Side-chain changes in a nanobody directed at ferrous iron transport protein A

The target, ferrous iron transport protein A from Eubacteriales, has the sequence MFPLTFGEAGDNLMIQQVGGSEEVKKHLGDLGFVPGASLRVISSHNGDMIIDLKGTKLAITREMASKVRTDKLNSKF

The starting nanobody (VHH) has the sequence QVQLVESGGGLVQAGGSLRLSCAASGSIIRIHFMGWYRQAPGKQRELVAVIDSNGRTYYADSVEGRSTISSDNAKNTVYLQLSSLKPEDTAVYYCNANIRQRGSSPGGEDYWGQGTQVTVSS

Predicted complex (target, then binder):
């Protein structure tokens, strides 16, 4: 398990946990960052990222991405 | 072929410290990150700490403030310093490396050591 900011373009990841304040957790959850959700990293620039979260492309800052804990998505194969 | 060799486990009194080491060897194109997991009897394996190739670190809440992960990238080696040890830190500690190899799947490939026992007595 590692923070989303470790992700590289092309990575397929599954969200394990969302950290931060309760306000941050609610905001990320409203965007679809919930445990069990899959995503693909499209690009990363200085830790700011564009991801594909369940078919929706989202931009996420490095600060917010650091609060999303992920793991490798093995079921993709 | 990639091998991870762990060392530094053992028996320690509560309040004590240990330093774990793990060296990766073999045919390695690029190590993306290395880290440590632990598993106590009857429990699921849990993350302890992870460090990437740029030196960015992440710690589980249960060990934050009591652990330090570091790396020597020239040696493909990761270290975990555990301090203020408690009986609940008793577990087998596994080294993990995420490695980007030729033809690897998206997200790279995960390699695991055989584990080293850490036992904290009260």
């Amino acid at each position: 398990m590692f923070p989303l900011t470790f992700g590289e373009a092309g990575d397929n990841l599954m969200i394990q946990q969302v950290g931060g304040s309760e306000e941050v957790k609610k905001h990320l959850g409203d965007l679809g960052f919930v445990p069990g959700a899959s995503l693909r990293v499209i690009s990363s620039h200085n830790g700011d990222m564009i991801i594909d979260l369940k078919g929706t492309k989202l931009a996420i800052t490095r600060e917010m991405a650091s609060k999303v804990r992920t793991d490798k998505l093995n079921s993709k194969f | 072929q990639v091998q991870l060799v762990e060392s530094g486990g053992g028996l320690v009194q509560a309040g004590g410290s240990l330093r774990l080491s793990c060296a990766a060897s073999g045919s390695i194109i690029r190590i993306h990150f290395m880290g440590w997991y632990r598993q106590a009897p009857g429990k699921q394996r849990e993350l302890v700490a992870v460090i990437d190739s740029n030196g960015r670190t992440y710690y589980a809440d249960s060990v934050e403030g009591r652990s330090t992960i570091s790396s020597d990238n020239a040696k493909n080696t990761v270290y975990l310093q555990l301090s203020s040890l408690k009986p609940e830190d008793t577990a087998v500690y596994y080294c993990n490396a995420n490695i980007r190899q030729r033809g690897s799947s998206p997200g790279g490939e995960d390699y695991w050591g055989q584990g080293t026992q850490v036992t904290v007595s009260s």

The site comprises the target's N-terminal loop (Met1 to Pro3), helical Thr5 and Phe6, loop residue Glu8, and strand residues including Asp11, Arg69 and Lys72. The nanobody's CDR1 and CDR2 gather around target Phe6, its framework meets Met1, and CDR3 reaches Glu8, Asp11 and Lys72. Numbering is sequential along each chain and follows no antibody scheme.

All structures and effects described here are predictions, and none rests on measurement. Each variant is made from and compared with the template, the best design up to that point. Changes are always in the nanobody and come in pairs, so neither member can be assigned the outcome alone.

Arg30 to Met (CDR1) with Asp52 to Ile (CDR2) is predicted to compromise binding severely. In the template, Arg30 forms a salt bridge with target Glu8, and Asp52 lies against target Phe6. The variant has no reliable pose, but methionine cannot replace the charge pairing.

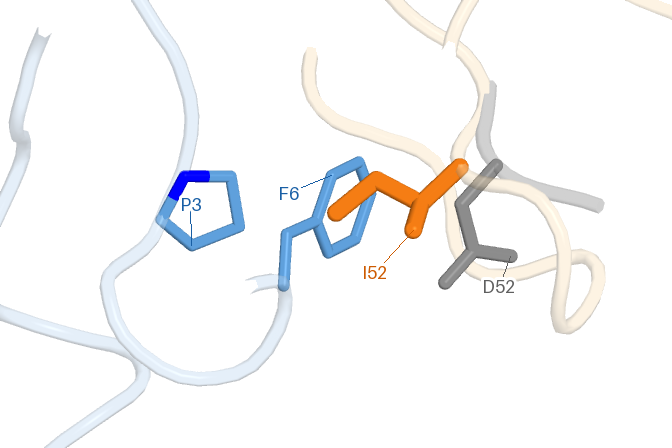
Asp52 to Ile, laid onto the template pose near target Pro3 and Phe6, with the old side chain gray, the new one orange and target residues blue. Dashes in these pictures mark polar contacts in a single prediction; the text counts only contacts that most of the models share.

The computed effect of Phe33 to Glu (CDR1) with Pro106 to Trp (CDR3) is strongly negative. Phe33 packs against target Phe2 and Phe6, whereas Pro106 only grazes the target around Asn12. No dependable pose emerges, plausibly because a carboxylate is poorly suited to an aromatic patch.

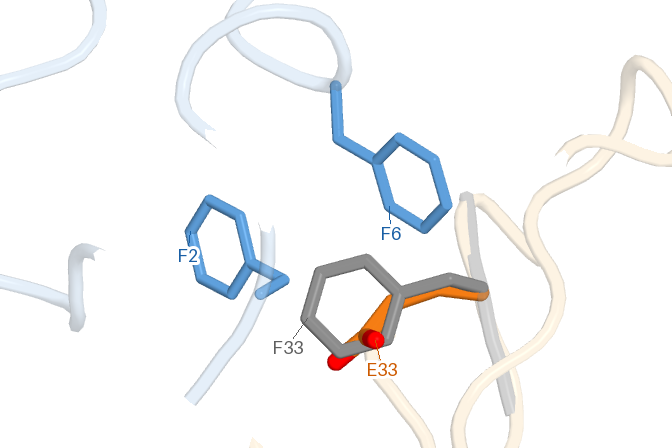
Phe33 to Glu, laid onto the template pose beside target Phe2 and Phe6.

With Phe33 to Leu and Arg100 to Glu (CDR3), the complex is predicted to be much looser, and its geometry is uncertain. Leucine retains hydrophobicity but gives up the ring. Arg100 forms salt bridges with target Glu8 and Asp11, which would probably repel a glutamate.

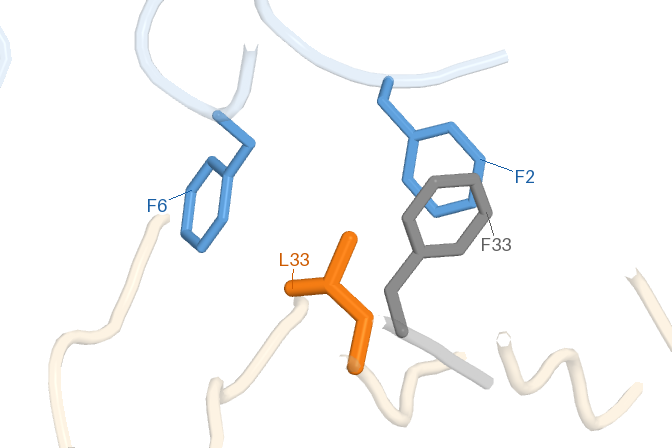
Phe33 to Leu beside target Phe2 and Phe6.

His32 to Leu (CDR1) with Tyr58 to Arg (CDR2) is highly unfavorable for modelled binding and leaves the pose unresolved. His32 hydrogen-bonds to the backbone of target Phe6, which a leucine side chain cannot do. Tyr58 packs against target Pro3 and Arg69 and hydrogen-bonds to the latter, so arginine here would bring like charges together.

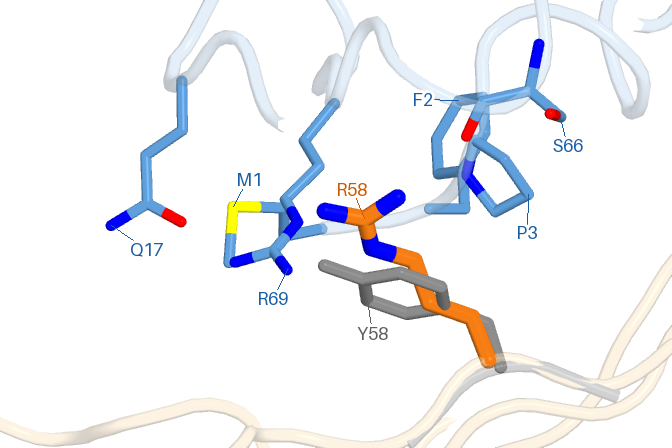
Tyr58 to Arg, laid onto the template pose near target Pro3, Ser66 and Arg69.

His32 to Tyr with Gly107 to Arg (CDR3) falls far below the template in predicted binding. The backbone of Gly107 hydrogen-bonds to target Asp11, and His32 sits against target Glu8. Larger side chains may crowd these close approaches, although no reliable pose confirms this.

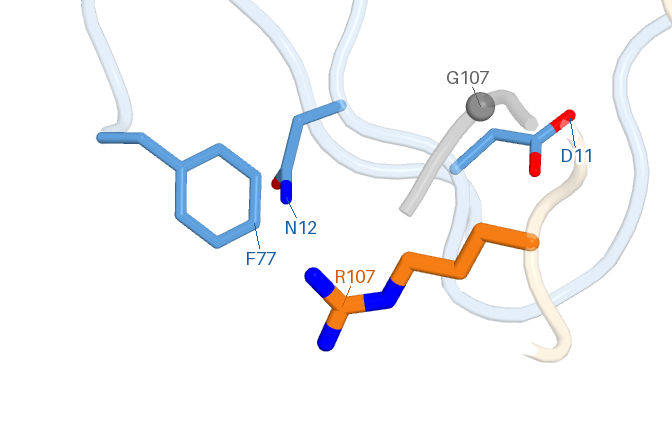
Gly107 to Arg, laid onto the template pose near target Asp11 and Asn12.

In the model, Asp52 to Val with Ser105 to Met (CDR3) appears to weaken binding greatly. Ser105 only brushes target Lys72, and the variant cannot be placed with confidence. As with isoleucine, a branched hydrophobe at position 52 brings no evident benefit despite the neighboring target Phe6.

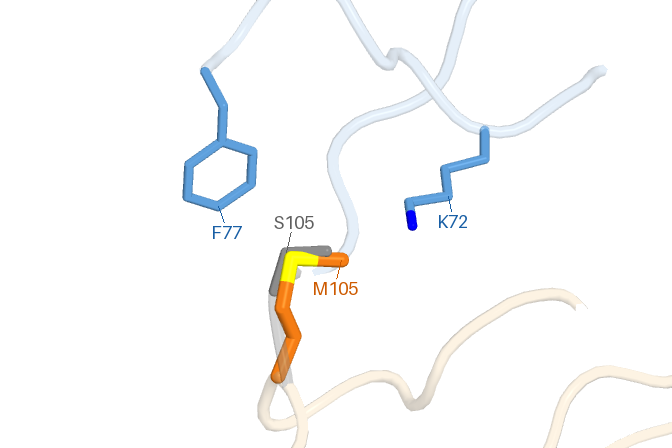
Ser105 to Met, laid onto the template pose near target Lys72 and Phe77.

The predicted effect of Ile51 to Trp (CDR2) with Ser105 to Glu is sharply negative, again without a credible pose. The original residues make only marginal contact with target Phe6 and Lys72, respectively, so contacts do not explain the result. Tryptophan might disturb the nanobody's own packing.

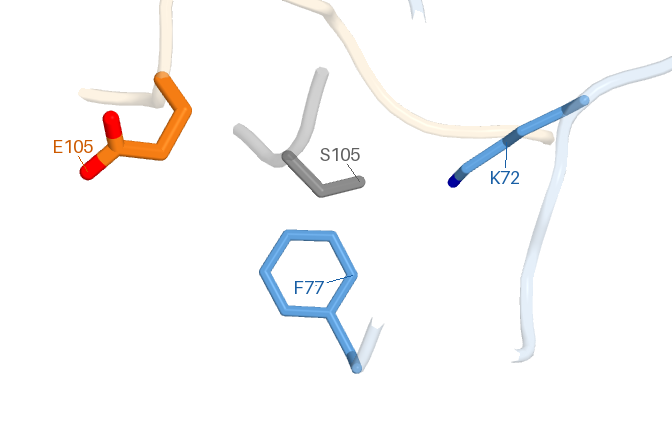
Ser105 to Glu, laid onto the template pose near target Lys72 and Phe77.

With Tyr58 to Leu and Pro106 to Asn, the modelled complex is likely tighter, and this variant becomes the template. Leu58 still packs against target Pro3 and Arg69, though the hydrogen bond is lost. Asn106 turns a glancing contact into packing and hydrogen bonding with target Asn12, a natural partner for an amide. The nanobody's His32 and Arg100 also gain packing on target Phe6 and Glu8, respectively.

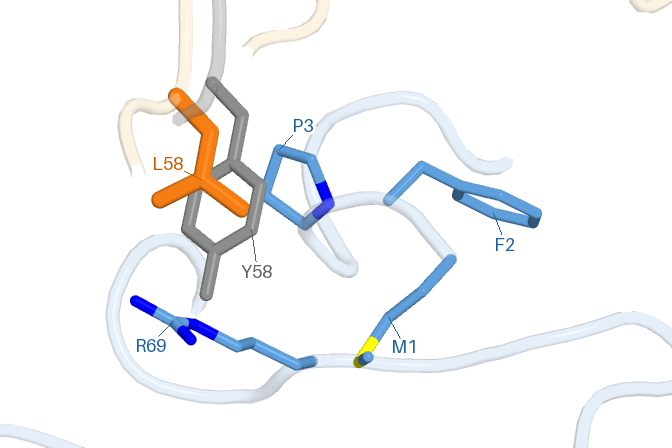
Tyr58 to Leu near target Met1, Phe2, Pro3 and Arg69.

Leu58 to Trp with Arg100 to Lys is favorable for predicted binding, and both changes are carried forward. The broader indole reaches target Phe6 as well as Pro3 and Arg69, while Lys100 preserves the salt bridges to target Glu8 and Asp11. Nanobody Arg56 gains a hydrogen bond to target Thr5 and packing on Asn46. These gains seem to outweigh losses elsewhere, including the packing of Asn106 on target Asn12.

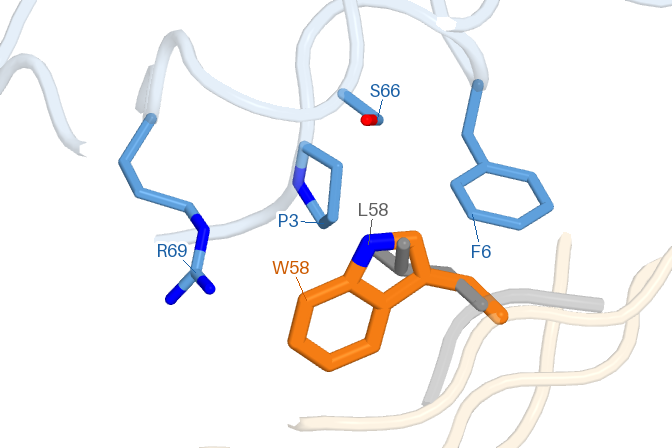
Leu58 to Trp near target Pro3, Phe6, Ser66 and Arg69, with the old binder laid onto the new pose.

Arg56 to Tyr (CDR2) with Asn106 to Leu ranks far behind the template in computed binding. Tyr56 keeps the packing on target Phe6 but loses arginine's hydrogen bonds to Thr5 and the Asn46 backbone. Leu106 barely reaches target Lys72, against which Asn106 rests. The lost polar anchoring may account for part of the decline.

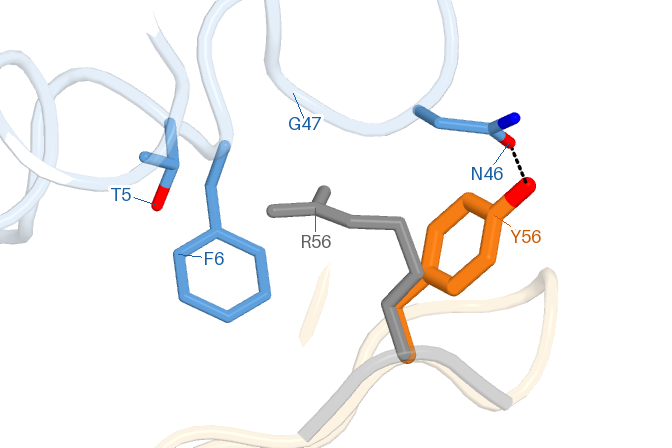
Arg56 to Tyr near target Thr5, Phe6, Asn46 and Gly47.

Lys100 to His with Asn106 to Asp is predicted to impair binding heavily and yields no trustworthy pose. Histidine is shorter than lysine and mostly uncharged, so it probably cannot sustain the salt bridges to target Glu8 and Asp11. Asp106, although near target Lys72, adds negative charge close to that acidic patch.

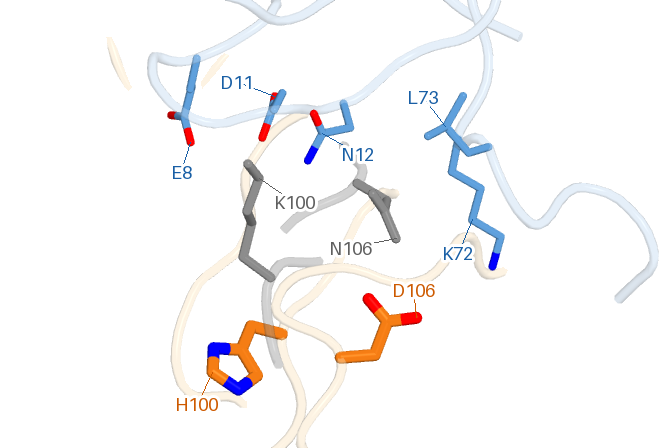
Asn106 to Asp and Lys100 to His, laid onto the template pose near target Glu8, Asp11 and Lys72.

The modelled effect of His32 to Leu with Arg56 to Asn is strongly negative. Leu32 still packs on target Glu8 but loses the hydrogen bond to the Phe6 backbone. Asn56 seems too short to reach target Thr5 and Asn46. CDR3 gains hydrogen bonds to target Asn12 and Lys72, but its Lys100 loses the salt bridge to Asp11.

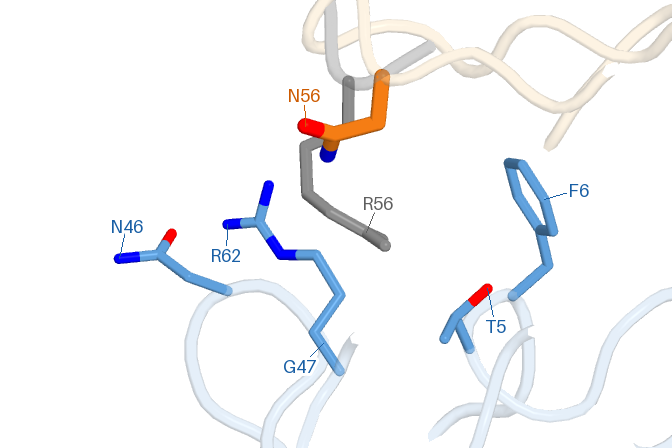
Arg56 to Asn near target Thr5, Phe6, Asn46 and Arg62.

With Trp58 to Asn and Ser105 to Asn, the complex is predicted to be tighter, and this variant takes over as the template. Asn58 gives up packing on target Phe6 and Arg69, keeps Pro3, and hydrogen-bonds to Arg69 and the Ser66 backbone. An amide, being both donor and acceptor, may suit this polar edge. Asn105 retains the backbone pairing with target Asn12 and adds a hydrogen bond to it through its own backbone. Nanobody Val50 now packs on target Pro3, while Arg56 loses some contact with Thr5 and Phe6.

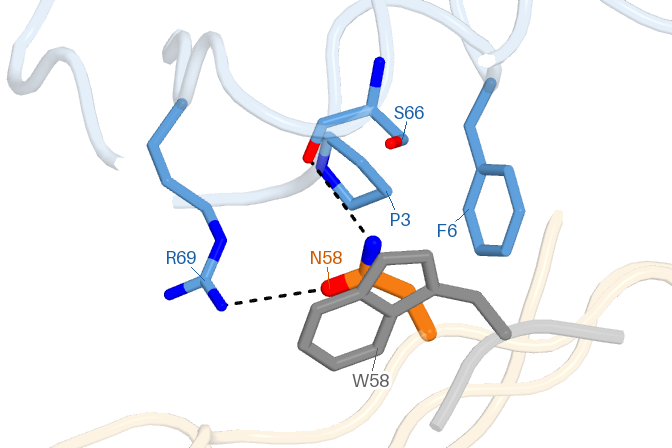
Trp58 to Asn near target Pro3, Phe6, Ser66 and Arg69.

Asn58 to Arg with Ser104 to Lys (CDR3) is very unfavorable for computed binding, and no reliable pose results. Ser104 has no stable target contact to lose. Arginine at position 58 would replace a hydrogen-bonding partner of target Arg69 with a like charge, consistent with the earlier Arg58 variant.

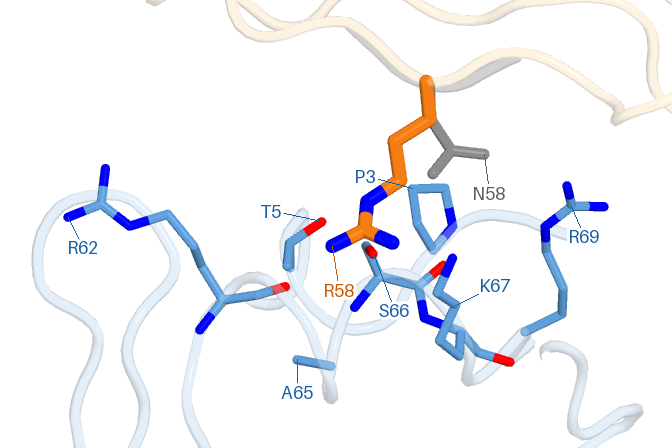
Asn58 to Arg, laid onto the template pose near target Pro3, Ser66 and Arg69.

Tyr59 to Leu (CDR2) with Lys100 to Asn greatly underperforms the template in predicted binding, with the pose left undetermined. Tyr59 only skims target Arg69. The likelier cause is Asn100, which lacks the charge and reach to pair with target Glu8 and Asp11.

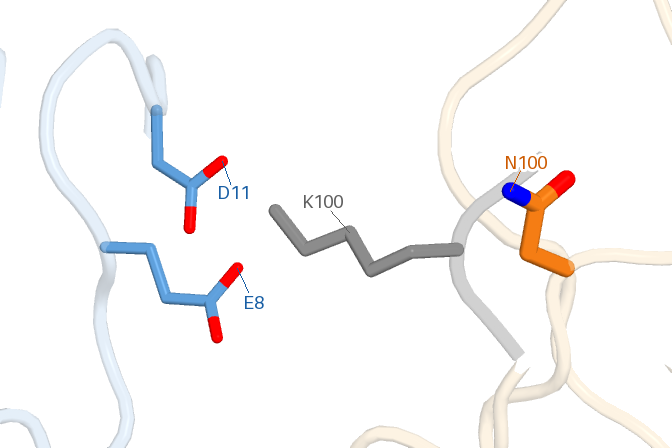
Lys100 to Asn, laid onto the template pose beside target Glu8 and Asp11.

In the model, Val50 to Ala with Ile51 to Leu, both in CDR2, appears to compromise binding severely. Ala50 keeps contact with target Phe6 but loses Pro3, and position 51 remains peripheral. Nanobody Arg56 and Asn58 lose their hydrogen bonds to the backbone of target Thr5 and Ser66, suggesting that the pair unsettles CDR2.

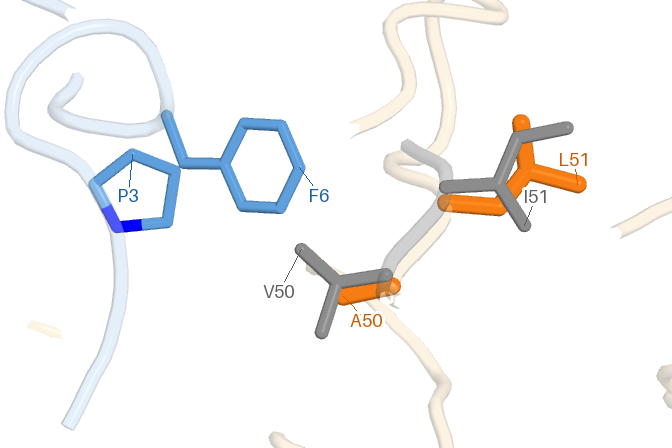
Val50 to Ala and Ile51 to Leu near target Pro3 and Phe6.

The predicted effect of Ile28 to Gly (CDR1) with Gly107 to Leu is large and negative. Position 28 makes no steady target contact before or after. Leu107 packs against target Phe2, Asp11 and Lys72, but glycine's backbone hydrogen bond to Asp11 disappears. The salt bridge from nanobody Arg30 to target Glu8 also breaks, perhaps through added bulk or a more flexible CDR1.

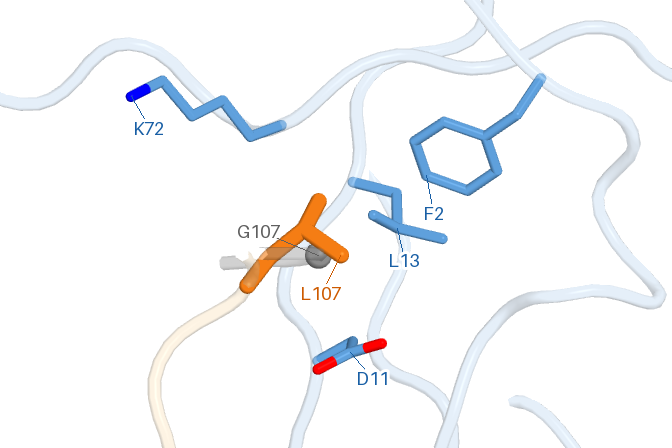
Gly107 to Leu near target Phe2, Asp11, Leu13 and Lys72.

With Lys100 to Thr and Gly107 to Pro, the modelled complex is likely far looser and has no well-supported pose. Threonine cannot form lysine's salt bridges, and proline restricts the backbone and lacks an amide hydrogen. Both changes thus threaten the hold on target Asp11.

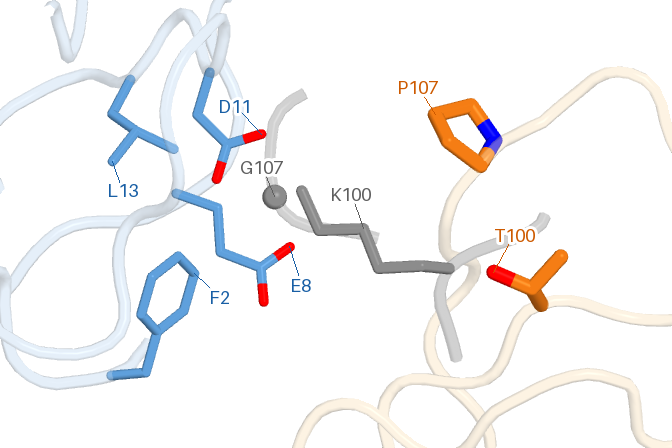
Gly107 to Pro and Lys100 to Thr, laid onto the template pose near target Glu8 and Asp11.

Val50 to Ile with Asn58 to Ser is unfavorable for predicted binding, though less drastically. Ile50 retains the packing on target Pro3 and Phe6. Ser58 rests on target Phe6 but loses the Pro3 contact and the hydrogen bonds to Ser66 and Arg69, probably because it is too short.

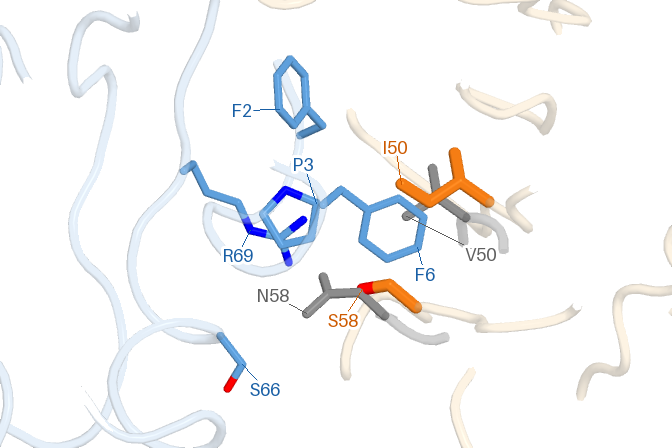
Asn58 to Ser and Val50 to Ile near target Pro3, Phe6, Ser66 and Arg69.

The best design carries Tyr58 to Asn, Arg100 to Lys, Ser105 to Asn and Pro106 to Asn. It has a confidently modelled interface and is predicted to bind far better than the starting nanobody. Its sequence is QVQLVESGGGLVQAGGSLRLSCAASGSIIRIHFMGWYRQAPGKQRELVAVIDSNGRTNYADSVEGRSTISSDNAKNTVYLQLSSLKPEDTAVYYCNANIKQRGSNNGGEDYWGQGTQVTVSS

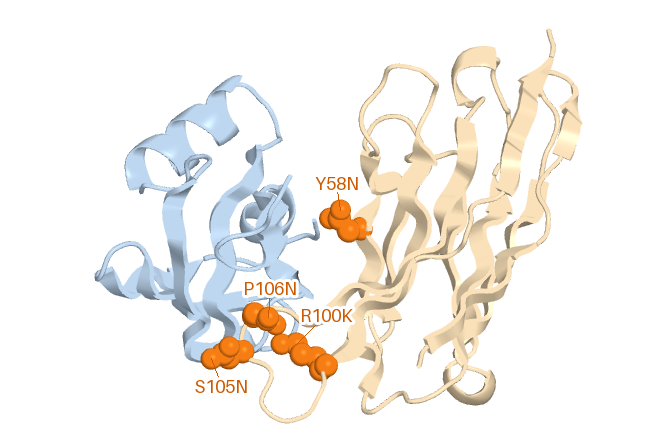
The final complex, with the target pale blue, the nanobody pale orange and side chains that differ from the start as orange spheres.

The predictions favor a binder that covers target Phe2, Pro3 and Phe6, using an aromatic ring at position 33 and a valine-sized hydrophobe at 50, with Asp52 alongside. They favor long, positive side chains at 30, facing target Glu8, and at 100, facing Glu8 and Asp11. His32, Tyr37 and Arg56 supply hydrogen bonds to the target's N-terminal backbone. Position 58 accepts varied uncharged residues that reach target Pro3 and Arg69, and the best design uses an amide that also engages Ser66. In CDR3, the preferred arrangement is Asn105 and Asn106 beside target Asn12 and Lys72, followed by glycine at 107 against Asp11.

Subject to the pairing of changes, the predictions argue against arginine at 58, a neutral or acidic residue at 100, replacement of His32, Arg56 or Gly107, and large hydrophobes at 105 or 106. Nanobody Asp110 remains close to target Asp71, a like-charge pairing whose cost is untested.